Mutating a nanobody against a putative pterin-4-alpha-carbinolamine dehydratase

The target is a putative pterin-4-alpha-carbinolamine dehydratase from an Actinomycetes bacterium.

Target sequence: MRPQLLTAIELPSQLALIPQWDSNGISISRNFHASSFPAVISWVVSIATESERVDHHPDLDIRWTTLHVILSSHDLGGLTQRDIDLAITIDLICR

Starting nanobody, numbered sequentially rather than by an antibody scheme: QVQLVESGGGLVQAGGSLRLSCAASGRTGIILTMAWFRQAPGKEREFVAAVDDEGNTDYADSVKGRFTISRDNAKNTVFLQMNSLKPEDTAVYYCAAYVRVRVGGRYELRTYWGQGTQVTVSS

Folding the sequences together gives this model.
């Protein structure tokens, strides 16, 4: 099934699943803070593995022990279920 | 800048009813969706119900058939009619508004939250 943009009525329940992520309606983002630089790199490797499996890839920016993650469905110009689902997985990875 | 003020909470016996209301004021712009959330002690905040600007509704499974959300667009006010209340419904209920704004030539979403109103359902 091809992904579709989340509708206005879907937003509250879907964004509630990822309450620590910031949303502007086009993308979602979150900063993750690790105990060390190698810990950040380990998170990135795990995120990359999952991103390849689901064929959906975030933007990742590493600043020492902080990882900034941005998700969007660029081809549709907004947010889809794929963004929400991967954000949930990333929350679990970066615990 | 949008302010949300909830009212209508209180203490009620199991099986009873309450009606919550939430009024949005300030620079409200276009409010796409208004919603109710709740948070019980020791639990995470959970979605309860939502209504968009076209009247479409969505409900958490735990409240379907017992709660009804409605909206007065002219007054930027959302209501939650809660019937057949159970002790499990005890929580602080929060109102949220999802506002579309235009920023730098594109549309963005802003989320605003109320301060919450306590609902206590005694057995």
């Amino acid at each position: 099934m091809r992904p579709q943009l989340l509708t206005a009525i879907e937003l509250p329940s879907q964004l509630a699943l990822i309450p620590q992520w910031d949303s502007n309606g086009i993308s979602i983002s979150r900063n993750f803070h690790a105990s060390s630089f190698p810990a950040v790199i380990s998170w990135v490797v795990s995120i990359a593995t999952e991103s390849e499996r689901v064929d959906h890839h975030p933007d990742l920016d590493i600043r020492w022990t902080t990882l900034h993650v941005i998700l969007s469905s660029h081809d549709l110009g907004g947010l889809t279920q794929r963004d929400i689902d991967l954000a949930i997985t990333i929350d679990l990875i970066c615990r | 800048q949008v302010q949300l003020v909830e009212s209508g909470g209180g203490l009620v016996q199991a099986g009873g009813s309450l009606r919550l209301s939430c009024a949005a004021s300030g620079r409200t712009g276009i409010i796409l969706t208004m919603a109710w959330f709740r948070q019980a002690p020791g639990k995470e905040r959970e979605f309860v119900a939502a209504v968009d600007d076209e009247g479409n509704t969505d409900y958490a499974d735990s409240v379907k058939g017992r709660f009804t959300i409605s909206r007065d667009n002219a007054k930027n006010t959302v209501f939650l009619q809660m019937n057949s209340l159970k002790p499990e419904d005890t929580a602080v209920y929060y109102c949220a508004a999802y506002v579309r704004v235009r920023v730098g030539g594109r549309y963005e979403l802003r989320t605003y939250w109320g301060q919450g109103t306590q609902v206590t359902v005694s057995s």

Nothing here has been tested at the bench, so all structures and all effects on binding are computed predictions.

Round 1 is A50W, which ranks far worse than the starting design. In the starting complex, the nanobody's A50, in CDR2, sits against P12 in a helix of the target. With tryptophan there, the model no longer finds a dependable way to place the two proteins together. Alanine offers only a methyl group, so the likely explanation is that the proline already fills the available space and leaves none for an indole ring. The mutation is dropped.

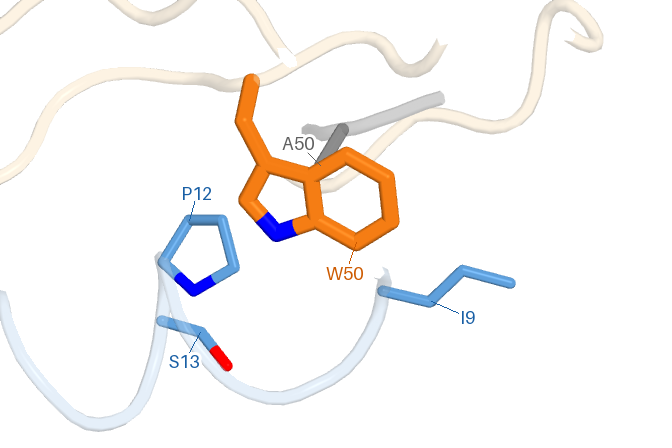
A50W is shown with target residues I9, P12 and S13, with the old side chain in gray, the new one in orange and the target's residues in blue. These views use one predicted model apiece and draw its polar contacts as dashes; the description keeps to bonds found in a majority of the models.

Round 2 tries Y98I, and the modelled interface deteriorates sharply. Y98 belongs to CDR3 and also rests on the target's P12, while the isoleucine variant has no trustworthy docked arrangement. Aromatic rings often pair well with proline, whose ring hydrogens interact favorably with a flat aromatic face. Isoleucine is hydrophobic but shorter and branched, and probably cannot supply the same surface. The tyrosine stays.

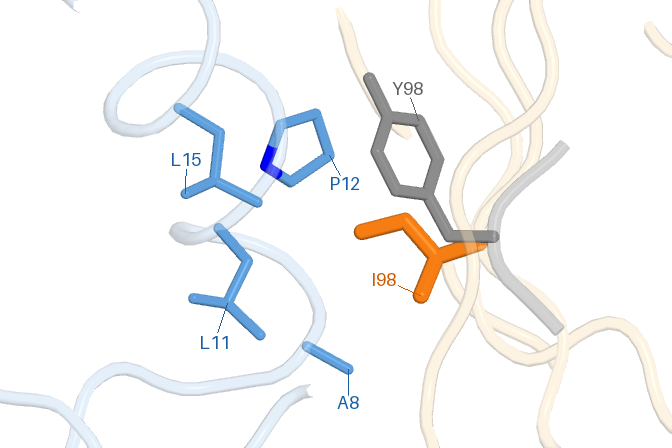
Y98I is shown near target residues A8, L11, P12 and L15.

The pair N56F/D58I, in round 3, ranks much worse than the starting design. Both original CDR2 residues lie against the target's I9, and after the swap the position of the nanobody becomes too uncertain to read contacts from. Surrounding an isoleucine with hydrophobic groups sounds reasonable, but polar side chains can pack through their carbon atoms while keeping their tips in water. The replacements may fit poorly or give up useful polar interactions. Since they arrive together, neither can be singled out.

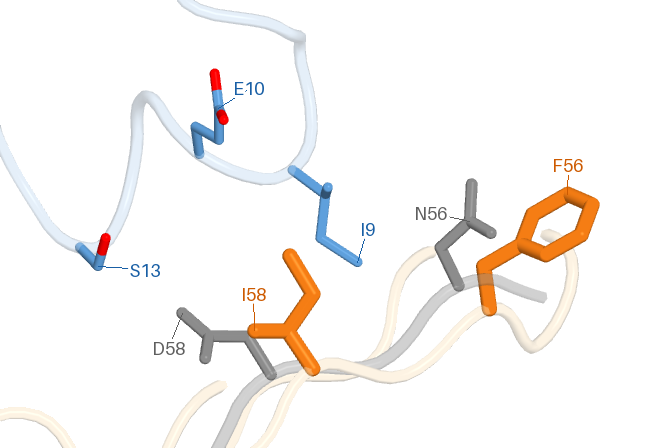
N56F and D58I are shown with target residues I9, E10 and S13.

With D52E in round 4, the design again ranks far worse. D52, in CDR2, is another neighbor of the target's I9, and the glutamate version yields no reliable complex. The charge is unchanged and the side chain is just one methylene longer. That suggests a site sensitive to length, perhaps because the extra reach crowds the helix or puts the carboxylate somewhere unfavorable. The starting design is still the running best.

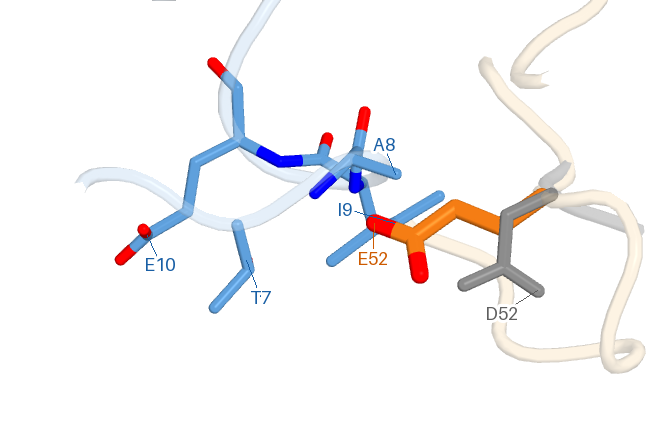
D52E, overlaid on the earlier design's pose, is shown with target residues T7, A8, I9 and E10.

Round 5 brings T33V/N56Q, and the modelled interface improves. In CDR1, T33 donates a hydrogen bond to the backbone of the target's A8 and touches P12. Valine has nearly the same shape with a methyl in place of the hydroxyl, so it gives up that bond but lies against A8, I9 and P12 together. Q56, meanwhile, only grazes I9, which N56 contacted properly. Elsewhere, the nanobody's L32 now meets A8 and its D58 forms a hydrogen bond to the target's S13, while its F37 loses touch with A16.

A plausible reading is that this nonpolar stretch of helix suits valine better than threonine, although the two mutations are not tested separately and the gain belongs to the pair. T33V/N56Q becomes the running best, and both mutations are carried forward.

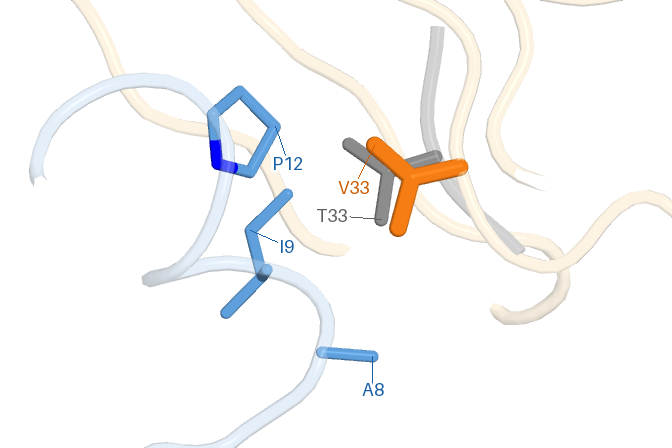
T33V is shown with target residues A8, I9 and P12.

In round 6, A35M/D52Y ranks far below the running best. Before the change, A35 in CDR1 touches the target's P12 and D52 touches I9. Afterwards, the model cannot settle on a binding mode. Both substitutions add considerable volume where short side chains already reach the helix, so crowding is a sensible guess, though either mutation or both could be responsible.

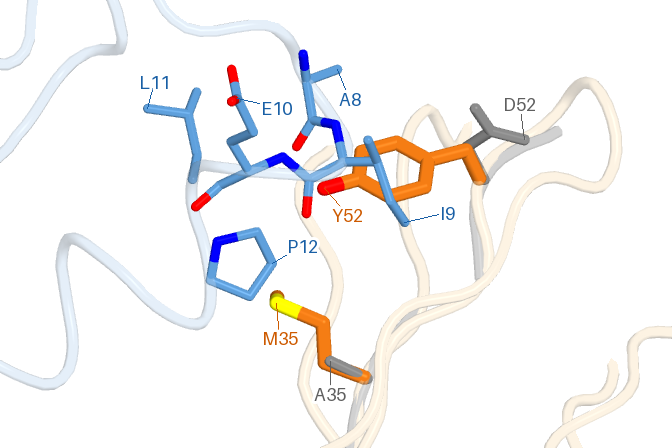
A35M and D52Y, overlaid on the earlier design's pose, are shown with target residues A8, I9, E10, L11 and P12.

Round 7 tests D52S/R106S, which ranks worse. The complex remains interpretable, but S52 only brushes the target's I9. In the running best, R106 in CDR3 lies against I26 in a target loop, and serine there makes no lasting contact. The nanobody's L32 also comes away from A8. Both serines seem too short to cover what their predecessors did, and arginine in particular has a long aliphatic stem that suits an isoleucine neighbor. How the loss divides between the two is unknown, and neither is kept.

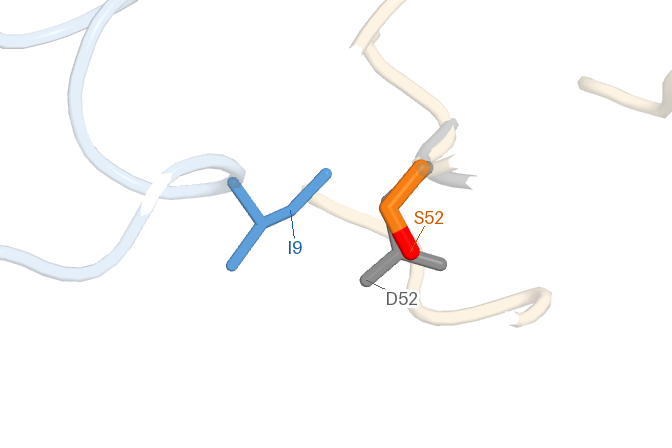
D52S is shown with target residue I9.

Y98N, in round 8, makes the modelled interface deteriorate severely. The tyrosine's contact with the target's P12 gives way to a complex the model cannot place with any certainty. Asparagine retains hydrogen-bonding ability but has no ring. Since a smaller hydrophobic residue and a smaller polar one both fare badly here, the size and flat face of tyrosine are probably what matter.

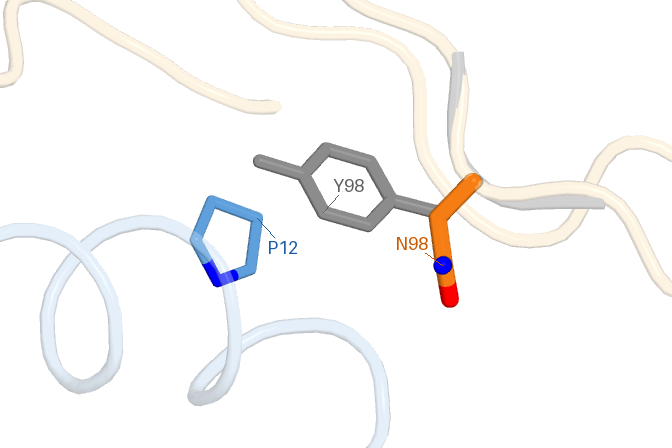
Y98N, overlaid on the earlier design's pose, is shown with target residue P12.

Round 9 combines A35V/Q56L and ranks worse than the running best. Locally, things look fine: V35 still touches the target's P12, and L56 makes fuller contact with I9 than glutamine does. However, the nanobody's V33 and A50 both lose their contact with P12. The larger valine may hold the proline away from its other partners, although this round alone cannot separate that from an effect of the leucine. A new contact at the mutated position can come with losses next door.

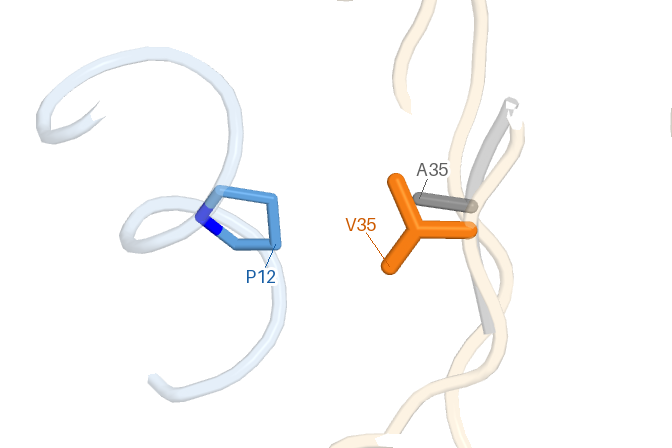
A35V is shown with target residue P12.

For E108L in round 10, the ranking is far worse. E108, in CDR3, lies along N24 and I26 of the target loop, whereas leucine hardly reaches either. At the helix, the nanobody's F37 regains A16 and its L32 loses A8, which hints at a shift of the whole binder. Glutamate may suit this mixed surface because it offers methylenes to the isoleucine and a polar end to the asparagine. Leucine has no polar end to offer, and E108 is retained.

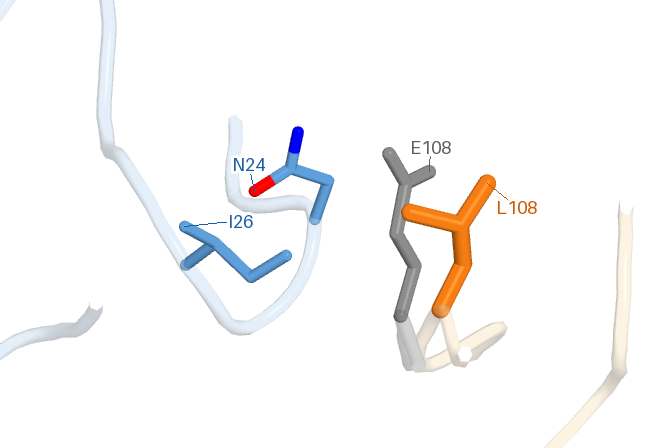
E108L is shown with target residues N24 and I26.

Round 11, A50H/E108L, also ranks far worse. The contacts of A50 with the target's P12, and of E108 with N24 and I26, can no longer be followed because no convincing complex emerges. E108L is already very costly alone, but that variant still docks in a definable way. The further loss of a clear arrangement therefore points to histidine, and agrees with the idea from A50W that a ring does not fit at position 50.

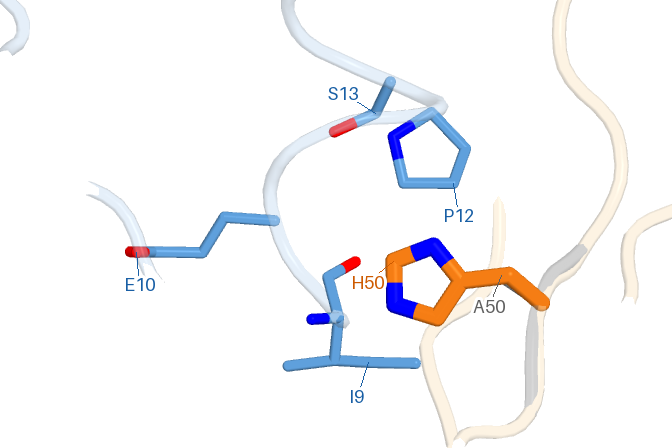
A50H, overlaid on the earlier design's pose, is shown with target residues I9, E10, P12 and S13.

Round 12 takes A35V alone, and the modelled interface deteriorates. Valine touches the target's P12 just as alanine does, but the nanobody's V33, F37 and A50 all lose hold of that proline. This shows that A35V is enough to disturb the site without Q56L. The simplest inference is that alanine forms part of the floor of a shallow pocket, and two extra methyl groups keep P12 from settling against the walls.

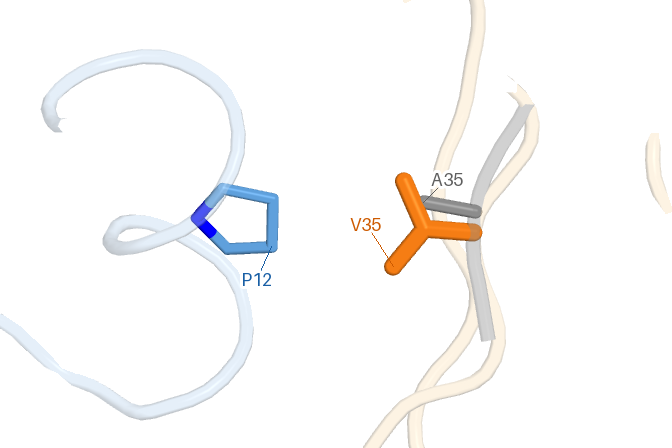
The single mutation A35V is shown with target residue P12.

Y98Q/L109E, in round 13, ranks a long way below the running best. Y98 normally covers the target's P12, while L109 in CDR3 makes a main-chain hydrogen bond with N24 and rests against G25. The double mutant has no credible docking geometry. Losing the aromatic ring could be sufficient, given the other substitutions at 98, so this says little about whether position 109 tolerates a charge.

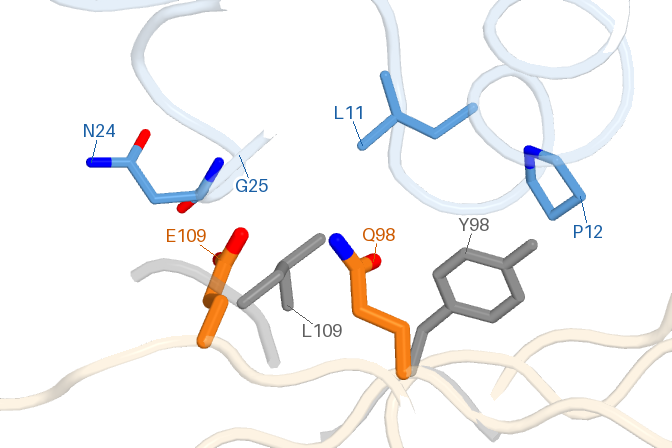
Y98Q and L109E, overlaid on the earlier design's pose, are shown with target residues L11, P12, N24 and G25.

In round 14, V51F/T57W ranks worse. These CDR2 positions have only glancing contact with the target's I9, and the aromatic replacements do not increase it. The nanobody's Q56 does come onto I9, but L32 loses A8, R106 loses I26 and E108 loses N24. The added bulk may reshape CDR2 or tilt the nanobody, though the contacts do not reveal how the effect spreads to the other loops. Both mutations are discarded.

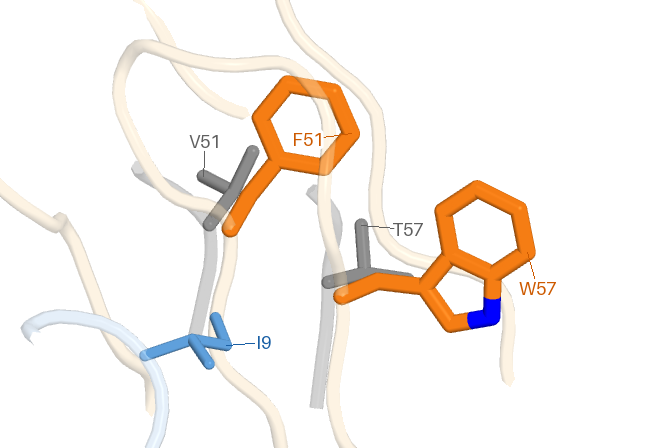
V51F and T57W are shown with target residue I9.

Round 15 introduces R100Q/L109I in CDR3, and the design ranks better. Neither arginine nor glutamine at 100 has a persistent contact with the target. I109 keeps the main-chain hydrogen bond to the target's N24 and the contact with G25, just as leucine does, so the contacts do not explain the gain. Isoleucine's beta branch could favor an extended backbone suited to that hydrogen bond, or removing a positive charge could help, but neither mutation is isolated. Both join the running best.

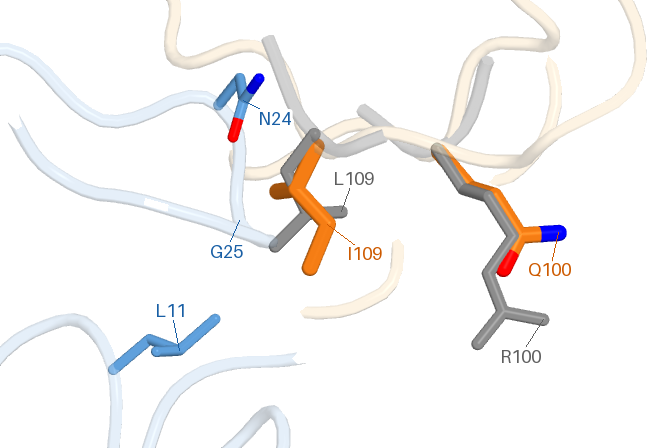
R100Q and L109I are shown with target residues L11, N24 and G25.

With Y107D in round 16, the modelled interface improves. This CDR3 position is only marginally in touch with the target's I26, whether it holds tyrosine or aspartate. The benefit can be assigned to this mutation, but no new contact at the position accounts for it. An indirect effect on loop shape or charge is possible. Y107D is carried forward.

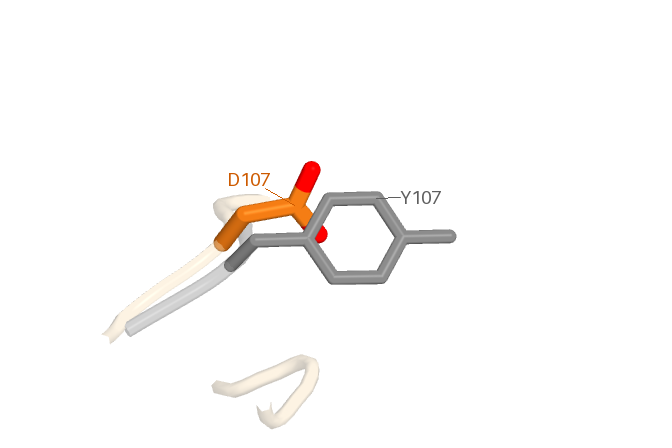
Y107D is shown alone, with no target residue near enough to be drawn.

The best design overall carries T33V/N56Q/R100Q/Y107D/L109I. It ranks far better than the starting nanobody, and its interface is predicted with confidence. In that model, the nanobody's E108 also forms a hydrogen bond to the target's N24.

Final sequence: QVQLVESGGGLVQAGGSLRLSCAASGRTGIILVMAWFRQAPGKEREFVAAVDDEGQTDYADSVKGRFTISRDNAKNTVFLQMNSLKPEDTAVYYCAAYVQVRVGGRDEIRTYWGQGTQVTVSS

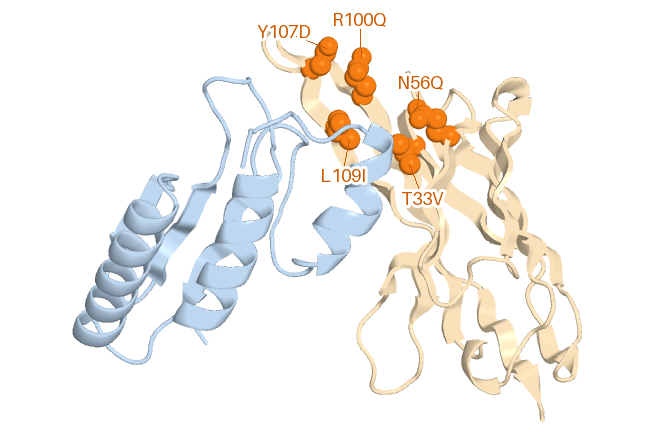
The whole final complex is shown with the target in pale blue, the nanobody in pale orange and the side chains that differ from the start as orange spheres.

For this target, the predictions favor a close fit around P12 in the helix. On the nanobody, that means alanine at 35 and 50, the aromatic ring of Y98, and the framework residues F37 and F47 completing the pocket. The neighboring A8 and I9 are covered by nonpolar L32 and V33 together with short aspartates at 52 and 58, the latter also hydrogen bonding to the target's S13. At the target's N24 to I26 loop, the favored arrangement has the long side chains of R106 and E108 against I26, the polar end of E108 at N24, and a hydrophobic residue at 109 resting on G25 while its backbone pairs with N24.

The predictions argue against enlarging 35 or 50, removing the ring at 98, lengthening 52 and exchanging E108 for leucine. Paired mutations that put bulky hydrophobic groups into CDR2, or shorten both 52 and 106, are also disfavored. The modelled gains come from near-matching substitutions at the contact surface and from polar residues at its margins, with the pocket around P12 kept at its original size.